# A minibinder for a STAS domain-containing protein from Oceanispirochaeta

Target sequence: MPPKKQEVLELSGNLDIRQAEDLHETLKKLSSGKTNIVLDFSKAEDIDFAIVQLLFSFKKSLADQKRKLIFKDVNEKVESKIILCDFKSLLQEN

Starting binder sequence: MEEIKKIIRLFAKFLKNIAENPEEGKRFMLKLAESIAEYYKDELSDKQIESLKRKAKEYVESKEFSVDGVEDVFFDALFGN

Backbone model:
Amino acid sequence: MPPKKQEVLELSGNLDIRQAEDLHETLKKLSSGKTNIVLDFSKAEDIDFAIVQLLFSFKKSLADQKRKLIFKDVNEKVESKIILCDFKSLLQEN
Amino acid sequence: MEEIKKIIRLFAKFLKNIAENPEEGKRFMLKLAESIAEYYKDELSDKQIESLKRKAKEYVESKEFSVDGVEDVFFDALFGN
């Protein structure tokens, strides 16, 4: 039996508001699919609030479709920024 | 400058989607103002940055605060009359 397919988006570098429009367009394309989405942070170095807010909006949109947004390989700095912005629930699976 | 306008429209829409209560909306607005000021400071005058921070603070402290008004407040603060 084939394993369940998940689409993976790799995020890299310093994720800030200047990248928001391009990231949003990419996430919109993934939103048209049907699978859960994995965000791979293995190459991400930092994140700003605007991107955290964008990702939370995307998570809510996927949840309305019964799809999950999964965070993989989040480093200490990125995780601390997400928690500091009061978005700890963003990192939770359901 | 058109990039900043697009960012404001985009995040005003996100704010309506993700804020679950007025206090979350206020917090999100203030954080967004800080992010715009930090990442676009070379494209904004000191007057625009001051106006952005002041009007965002005044709006979140007002009894008229609504996530629906965030876009207009930012546009007024940066480009407005």
């Amino acid at each position: 039996m084939p394993p369940k397919k998940q689409e993976v988006l790799e995020l890299s570098g310093n994720l800030d508001i200047r990248q928001a429009e391009d990231l949003h367009e990419t996430l919109k394309k993934l939103s048209s699919g049907k699978t859960n989405i994995v965000l791979d942070f293995s190459k991400a170095e930092d994140i700003d609030f605007a991107i955290v807010q964008l990702l939370f909006s995307f998570k809510k949109s996927l949840a309305d479709q019964k799809r999950k947004l999964i965070f993989k390989d989040v480093n200490e700095k990125v995780e601390s920024k997400i928690i500091l912005c009061d978005f700890k629930s963003l990192l939770q699976e359901n | 400058m058109e990039e900043i306008k697009k960012i404001i429209r985009l995040f005003a829409k996100f704010l309506k989607n993700i804020a679950e209560n007025p206090e979350e909306g206020k917090r999100f607005m203030l954080k967004l103002a800080e992010s715009i000021a930090e990442y676009y400071k070379d494209e904004l005058s000191d007057k625009q940055i001051e106006s952005l921070k002041r009007k965002a603070k005044e709006y979140v402290e007002s009894k008229e605060f609504s996530v629906d008004g965030v876009e207009d407040v930012f546009f007024d603060a940066l480009f407005g009359n």

All structures and outcomes described here were computed, and none was measured by experiment.

## Around the target's Glu21 and Asp48

Round 1 made the replacement Lys6→Arg in the binder's first helix, and predicted binding improved. The lysine had only grazed the target's Glu21, whereas the arginine lay against it and formed a salt bridge. Arginine's longer reach and broad charged tip probably suited the carboxylate better. This variant became the running best.

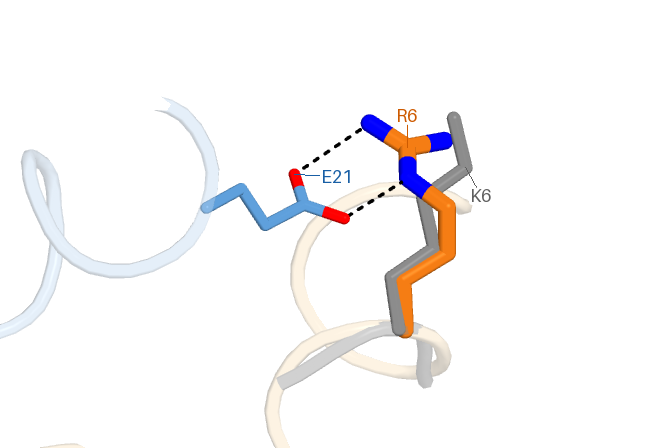
Lys6→Arg beside the target's Glu21, with the old side chain gray, the new one orange and the target's residues blue. Each close-up shows one of several predicted models, with close polar atoms joined by dashes; only those that persist from model to model count as bonds in the text.

Round 2 assessed Ser35→Thr in the second helix, and the variant was predicted to bind less strongly than the running best. Serine had formed a hydrogen bond with the target's Asp48; threonine touched the target's Ile17 instead. Both carry a hydroxyl, but threonine's extra methyl may have turned it away from its partner. Ser35 stayed.

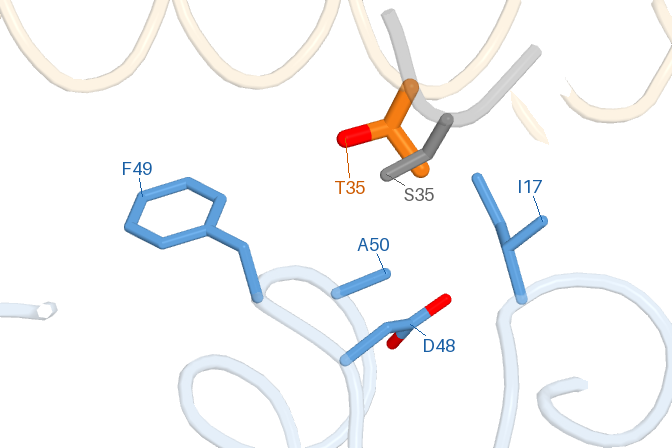
Ser35→Thr with the target's Ile17, Asp48, Phe49 and Ala50.

Round 3 combined Glu3→Arg and Phe11→Met, both in the first helix, and the estimated affinity was higher than that of the running best. Glu3 had placed a negative charge near the target's Glu21, and arginine removed that repulsion without yet finding a stable partner. The flexible Met11 kept the phenylalanine's contacts with the target's Ile17, Ala50 and Gln53, gave up Ala20, and added a hydrogen bond to Gln53 involving the backbone. Either replacement could have helped, and both were carried forward.

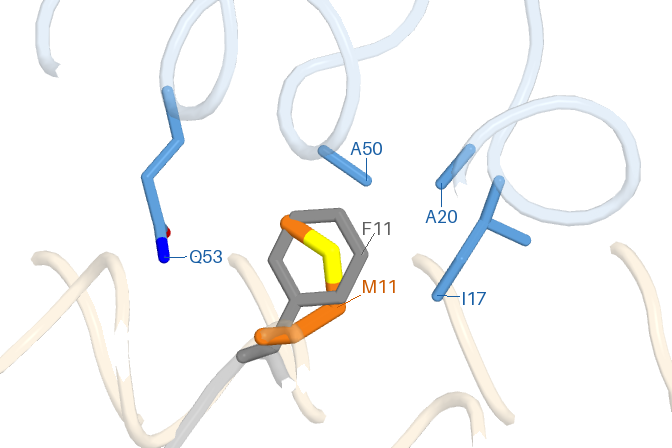
Phe11→Met among the target's Ile17, Ala20, Ala50 and Gln53.

After Leu10→Lys in round 4, predicted binding deteriorated sharply. Leucine had rested against the target's His24 from the first helix. Lysine reached both His24 and Glu21 and hydrogen-bonded to the histidine, while the binder's Asn17 gained a hydrogen bond to the target's Ser57 and its Met11 left Gln53. New polar contacts apparently could not make up for a branched hydrophobic side chain here, and Leu10 was retained.

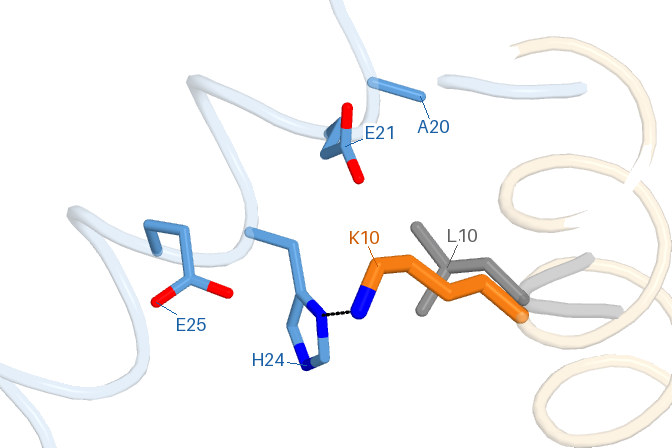
Leu10→Lys near the target's Ala20, Glu21, His24 and Glu25.

## The two helices along the target's Ile17, Phe49 and Phe87

Round 5 paired Lys31→Val with Ser35→Arg in the second helix, and the variant was expected to bind far less strongly than the running best. The binder settled into a different pose. Lys31 had lain against the target's Phe49 and Ser35 had bonded to Asp48; now Val31 met the target's Phe87, Leu90 and Leu91, and Arg35 formed a salt bridge with Asp86. Attractive as these contacts looked, they belonged to a less favorable arrangement overall. Neither replacement was kept.

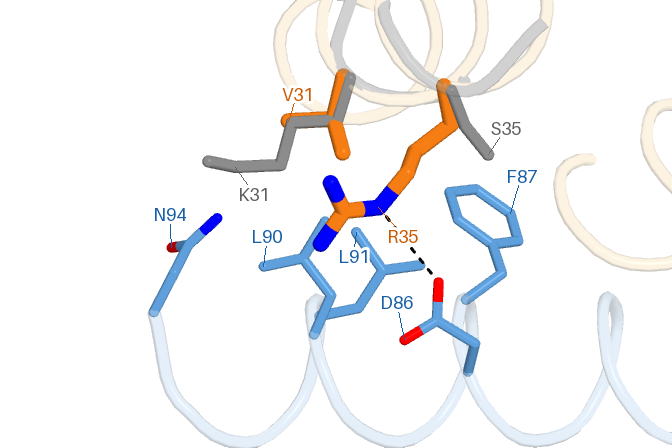
Lys31→Val and Ser35→Arg with the target's Asp86, Phe87, Leu90 and Leu91, the old binder laid onto the new pose.

For Ile7→Arg in round 6, the estimated affinity was far lower than that of the running best. Isoleucine, in the first helix, had made a hydrophobic contact with the target's Ile17. Arginine went instead to the target's Arg18, lying against it and hydrogen-bonding to its backbone, and the binder's Met11 lost touch with Gln53. Trading nonpolar packing for a position beside another positive charge was probably costly, so Ile7 stayed.

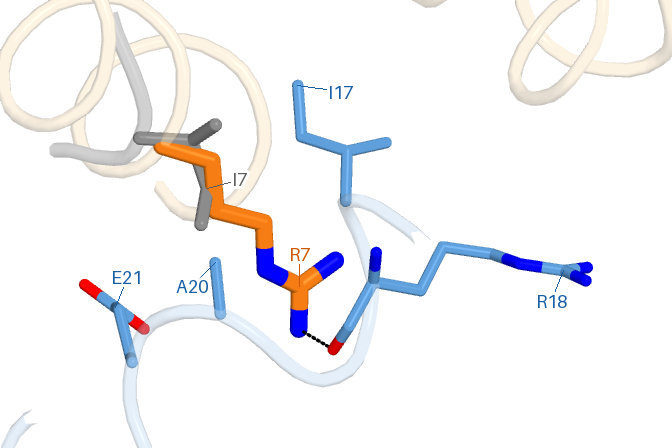
Ile7→Arg near the target's Ile17, Arg18, Ala20 and Glu21.

Round 7 introduced Ile18→Tyr in the first helix and Phe28→Met in the second, and predicted binding deteriorated. The binder's Ile18 had nestled among the target's Gln53, Phe56, Ser57 and Phe87. Tyrosine added a hydrogen bond to Gln53 but lost Phe56 and Ser57, while Met28 kept the phenylalanine's partners, the target's Phe49 and Phe87. A poor fit for the tyrosine ring or the loss of aromatic packing at position 28 could explain the result. The pair was dropped.

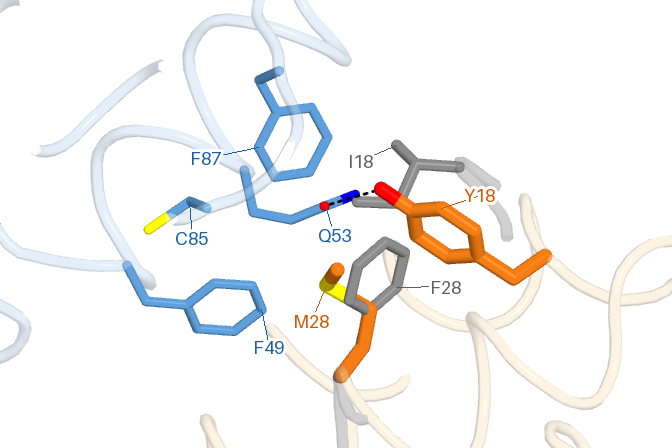
Ile18→Tyr and Phe28→Met with the target's Phe49, Gln53, Cys85 and Phe87, the old binder laid onto the new pose.

The Leu10→Ala variant of round 8 was predicted to bind much less strongly than the running best. Alanine was too short to maintain the contact with the target's His24, and the binder's Met11 also came away from the target's Ile17 and Gln53. Together with round 4, this suggested that position 10 needed both bulk and nonpolar character, perhaps partly to seat its neighbor. Leu10 remained.

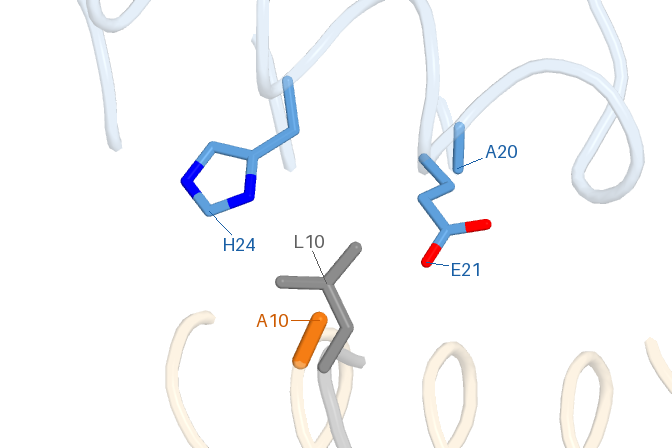
Leu10→Ala facing the target's Ala20, Glu21 and His24.

With Ile18→Leu in round 9, the estimated affinity was close to that of the running best. Leucine preserved the contacts with the target's Gln53, Phe56 and Ser57 but not Phe87. Elsewhere, the binder's Lys31 reached the target's Cys85 and its Leu32 reached Phe49, while Met11 left Gln53. The site seemed to accept either aliphatic shape, and the running best kept isoleucine.

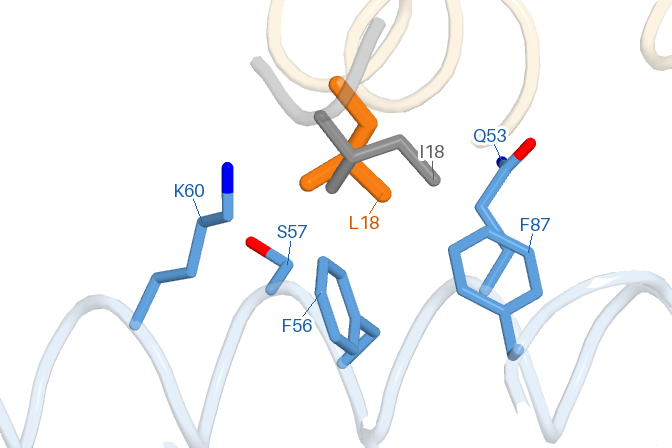
Ile18→Leu among the target's Gln53, Phe56, Ser57, Lys60 and Phe87.

Predicted binding deteriorated after Tyr39→Asn in round 10. From the second helix, tyrosine had spread across the target's Asp16, Ile17, Arg18 and Asp48. Asparagine still touched Ile17 and made hydrogen bonds to Asp48 and, through a backbone group, to Arg18. The side effects of round 9 recurred, and the binder's Glu43 gained a salt bridge with the target's Arg18. The ring's broad coverage was apparently worth more than these additions, and Tyr39 stayed.

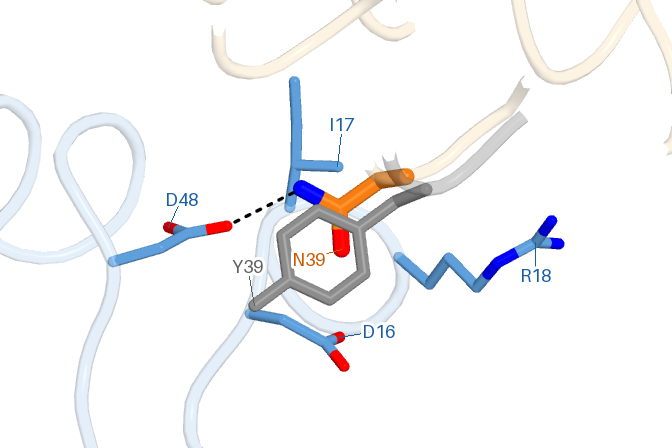
Tyr39→Asn with the target's Asp16, Ile17, Arg18 and Asp48.

## From the target's Glu21 to Ser57 and Lys60

Round 11 tested Arg6→Asp with Met11→Ile, and the variant was expected to bind less strongly than the running best. Aspartate turned the salt bridge with the target's Glu21 into a meeting of like charges. Ile11 kept the target's Ile17 and the backbone-mediated bond to Gln53 but no longer lay against Ala50 or Gln53, which the binder's Leu32 now reached along with Phe49. The charge reversal was a plausible cause, although its effect was not isolated. Both replacements were discarded.

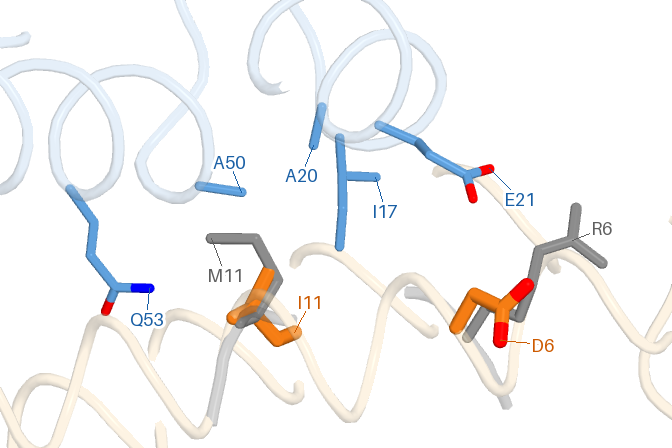
Arg6→Asp and Met11→Ile with the target's Ile17, Ala20, Glu21, Ala50 and Gln53.

Round 12 combined Asn17→His in the first helix with Tyr40→Phe in the loop after the second, and the estimated affinity was higher than that of the running best. Histidine retained asparagine's backbone-mediated hydrogen bond to the target's Lys60, added one to Ser57, and laid its ring against both. Phe40, like tyrosine, touched the target's Ile17 and Arg18. The binder's Leu32 also gained the target's Phe49, Ala50 and Gln53, while its Met11 stopped packing against Gln53. The contacts pointed to histidine, but the replacements were never separated. Both entered the running best.

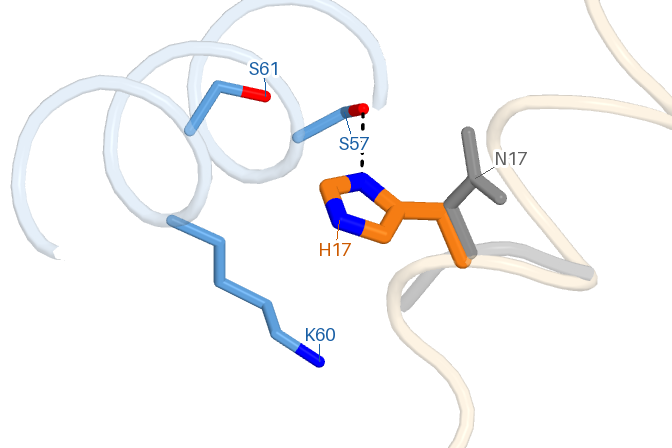
Asn17→His beside the target's Ser57, Lys60 and Ser61.

After Phe28→Glu and Phe40→Pro in round 13, predicted binding deteriorated greatly. Phe28 had met the target's Phe49 and Phe87, and Phe40 its Ile17 and Arg18; neither new residue held any lasting contact. The binder's Met11 and Ile18 lost contacts too. A carboxylate is a poor partner for nonpolar rings, and proline is short and constrains the backbone, so both may have contributed. The phenylalanines stayed.

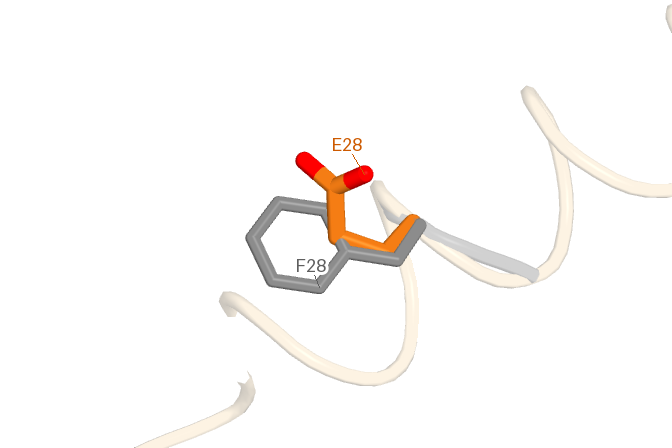
Phe28→Glu, with the old binder laid onto the new pose and no target residue close enough to be drawn.

## Along the target's His24, Gln53 and Leu54

Round 14 assessed Phe14→Lys in the first helix with Phe28→Leu, and the variant was predicted to bind far less strongly than the running best. No reliable placement on the target emerged, so new contacts could not be read. Phe14 had covered the target's His24, Gln53, Leu54 and Ser57, and putting a charge against Leu54 while shrinking residue 28 may have undermined the hydrophobic center. Neither replacement was adopted.

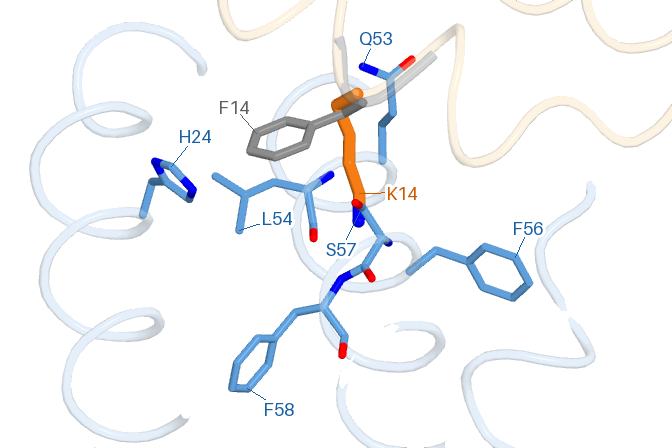
Phe14→Lys near the target's His24, Gln53, Leu54 and Ser57, the variant laid onto the earlier design's pose.

For Phe14→Ile in round 15, the estimated affinity was higher than that of the running best. Isoleucine gave up the target's His24 but kept Gln53, Leu54 and Ser57. The binder's Leu10 now reached the target's Ala20, its Phe28 reached Gln53 and its Ser35 reached Ile17, although Phe28 and Leu32 left Phe49 and Met11 lost its hydrogen bond to Gln53. A smaller hydrophobic side chain may have let both helices settle more comfortably. Ile14 was carried forward.

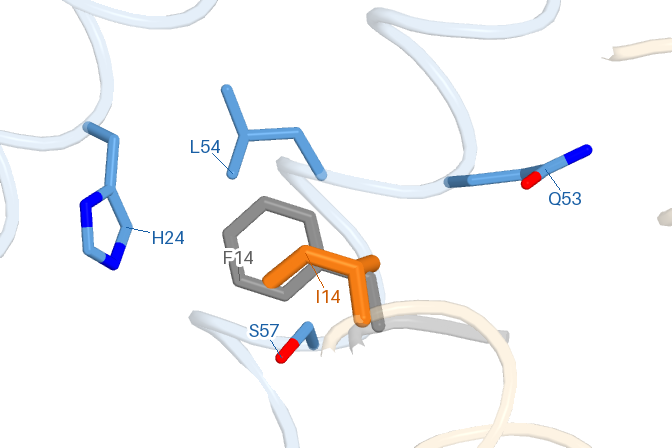
Phe14→Ile with the target's His24, Gln53, Leu54 and Ser57.

Round 16 made Ile7→Asp and Met11→Tyr, and predicted binding deteriorated severely. The complex could not be modelled with confidence. Ile7 had lain against the target's Ile17 and Glu21, and Met11 against its Ile17 and Ala50. Aspartate would have brought a like charge toward Glu21, and tyrosine a bulky ring with a polar tip into a nonpolar patch. The running best was unchanged.

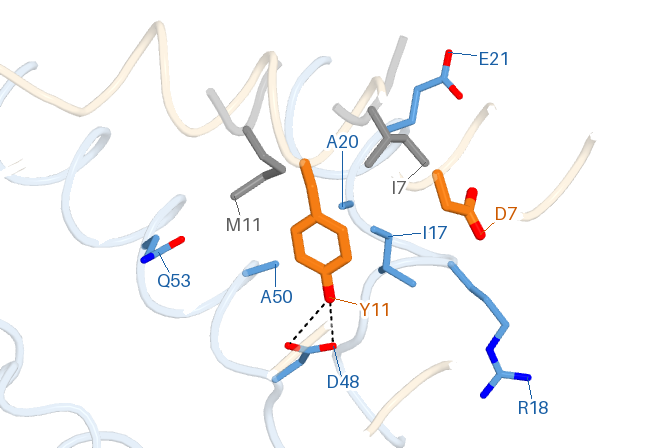
Ile7→Asp and Met11→Tyr near the target's Ile17, Glu21, Ala50 and Gln53.

The Ile14→Trp variant of round 17 was expected to bind much less strongly than the running best. Tryptophan touched more of the target, adding Ala20 and His24 to Gln53, Leu54 and Ser57, yet it reversed the surrounding rearrangements of round 15. The order of isoleucine, then phenylalanine, then tryptophan suggested that large rings propped the binder away from its best fit. Ile14 stayed.

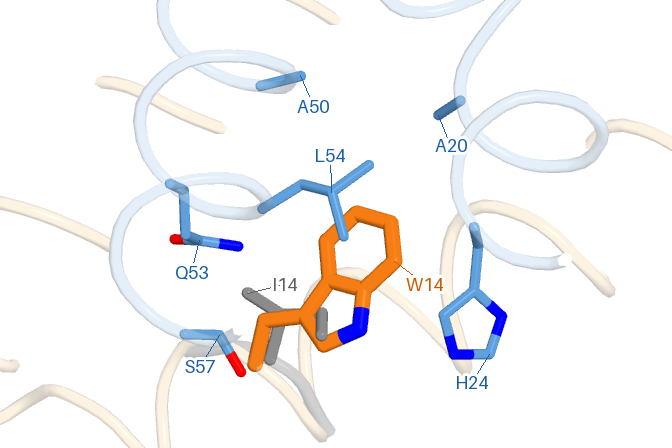
Ile14→Trp among the target's Ala20, His24, Gln53, Leu54 and Ser57.

Round 18 paired Glu20→Arg, in the loop between the first two helices, with Lys31→Asp, and the estimated affinity was close to that of the running best. Glu20 had only brushed the target's Lys60, and arginine found no regular partner. Asp31 touched the target's Phe49 as lysine had, now joined by the binder's Glu34, while Met11, Ile18 and Phe28 each lost a contact. Charge seemed to matter little at these positions, unless opposing effects cancelled. The pair was not kept.

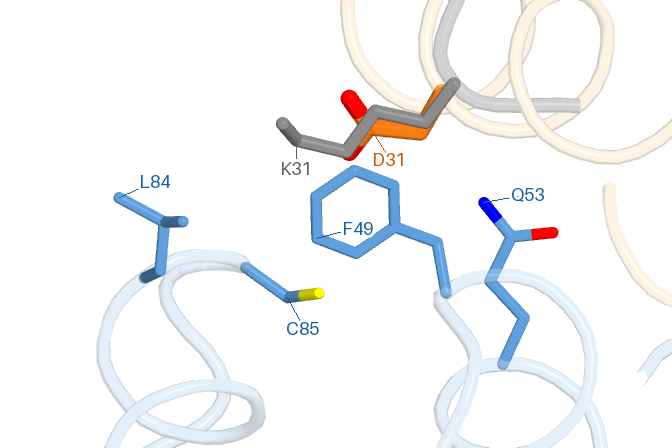
Lys31→Asp near the target's Phe49, Gln53, Leu84 and Cys85.

After Leu10→His and Ile14→His in round 19, predicted binding deteriorated markedly. His10 hydrogen-bonded to the target's His24 but lost Ala20. His14 still touched the target's Gln53 and Leu54 and bonded to Ser57, while the binder's His17 lost its hold on Ser57 and Lys60. Although the binder's Met11 and Phe28 each gained a contact, polar rings apparently substituted poorly for the aliphatic pair. Both replacements were dropped.

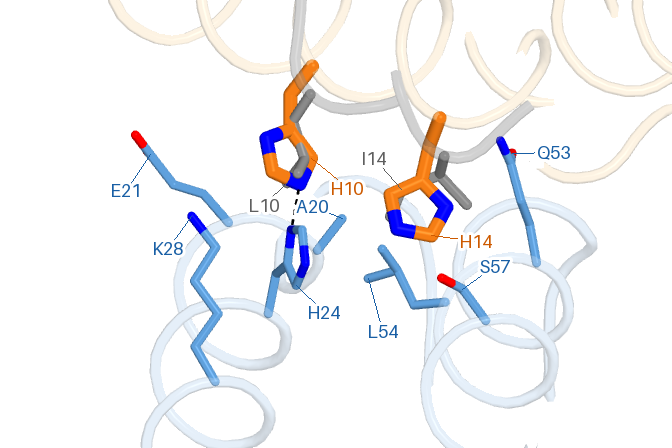
Leu10→His and Ile14→His with the target's Ala20, His24, Gln53, Leu54 and Ser57.

## The whole interface

The best design overall came from round 15 and carried Glu3→Arg, Lys6→Arg, Phe11→Met, Phe14→Ile, Asn17→His and Tyr40→Phe. Its interface was modelled with confidence, and it was predicted to bind far better than the starting design.

Final binder sequence: MERIKRIIRLMAKILKHIAENPEEGKRFMLKLAESIAEYFKDELSDKQIESLKRKAKEYVESKEFSVDGVEDVFFDALFGN

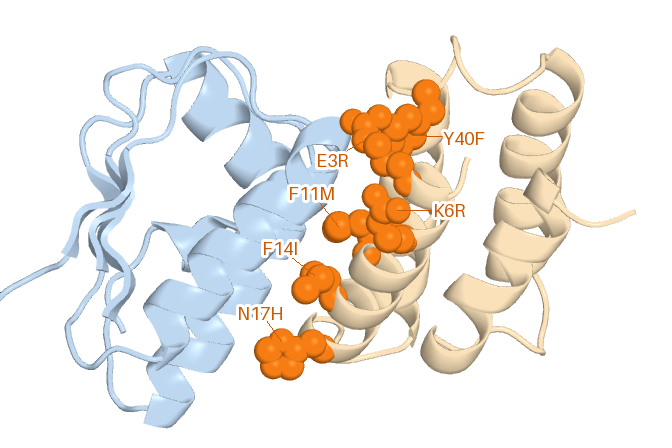
The whole final complex, with the target pale blue, the binder pale orange and the side chains that differ from the start as orange spheres.

The predictions favored a hydrophobic stripe of moderately sized side chains on the binder's first helix: Ile7 and Met11 on the target's Ile17, Leu10 on Ala20 and His24, Ile14 on Leu54, and isoleucine or leucine at position 18 by Phe56. Polar residues flanked this stripe. The binder's Arg6 paired with the target's Glu21, its Arg3 ultimately bonded to the backbone of Arg18, and its His17 met Ser57 and Lys60.

On the second helix and following loop, the predictions favored keeping aromatic rings, with Phe28 against the target's Phe87, and Tyr39 and Phe40 over its Ile17 and Arg18. Position 35 did best as a small serine bonded to the target's Asp48. The binder's Leu32 covered the target's Ala50 and its Arg27 paired with Asp86, though neither was varied.

The predictions disfavored charged or polar residues within the stripe, a very small residue at position 10, large rings at position 14, and designs with acidic residues near the target's Glu21. Extra hydrogen bonds repeatedly failed to compensate for lost hydrophobic fit.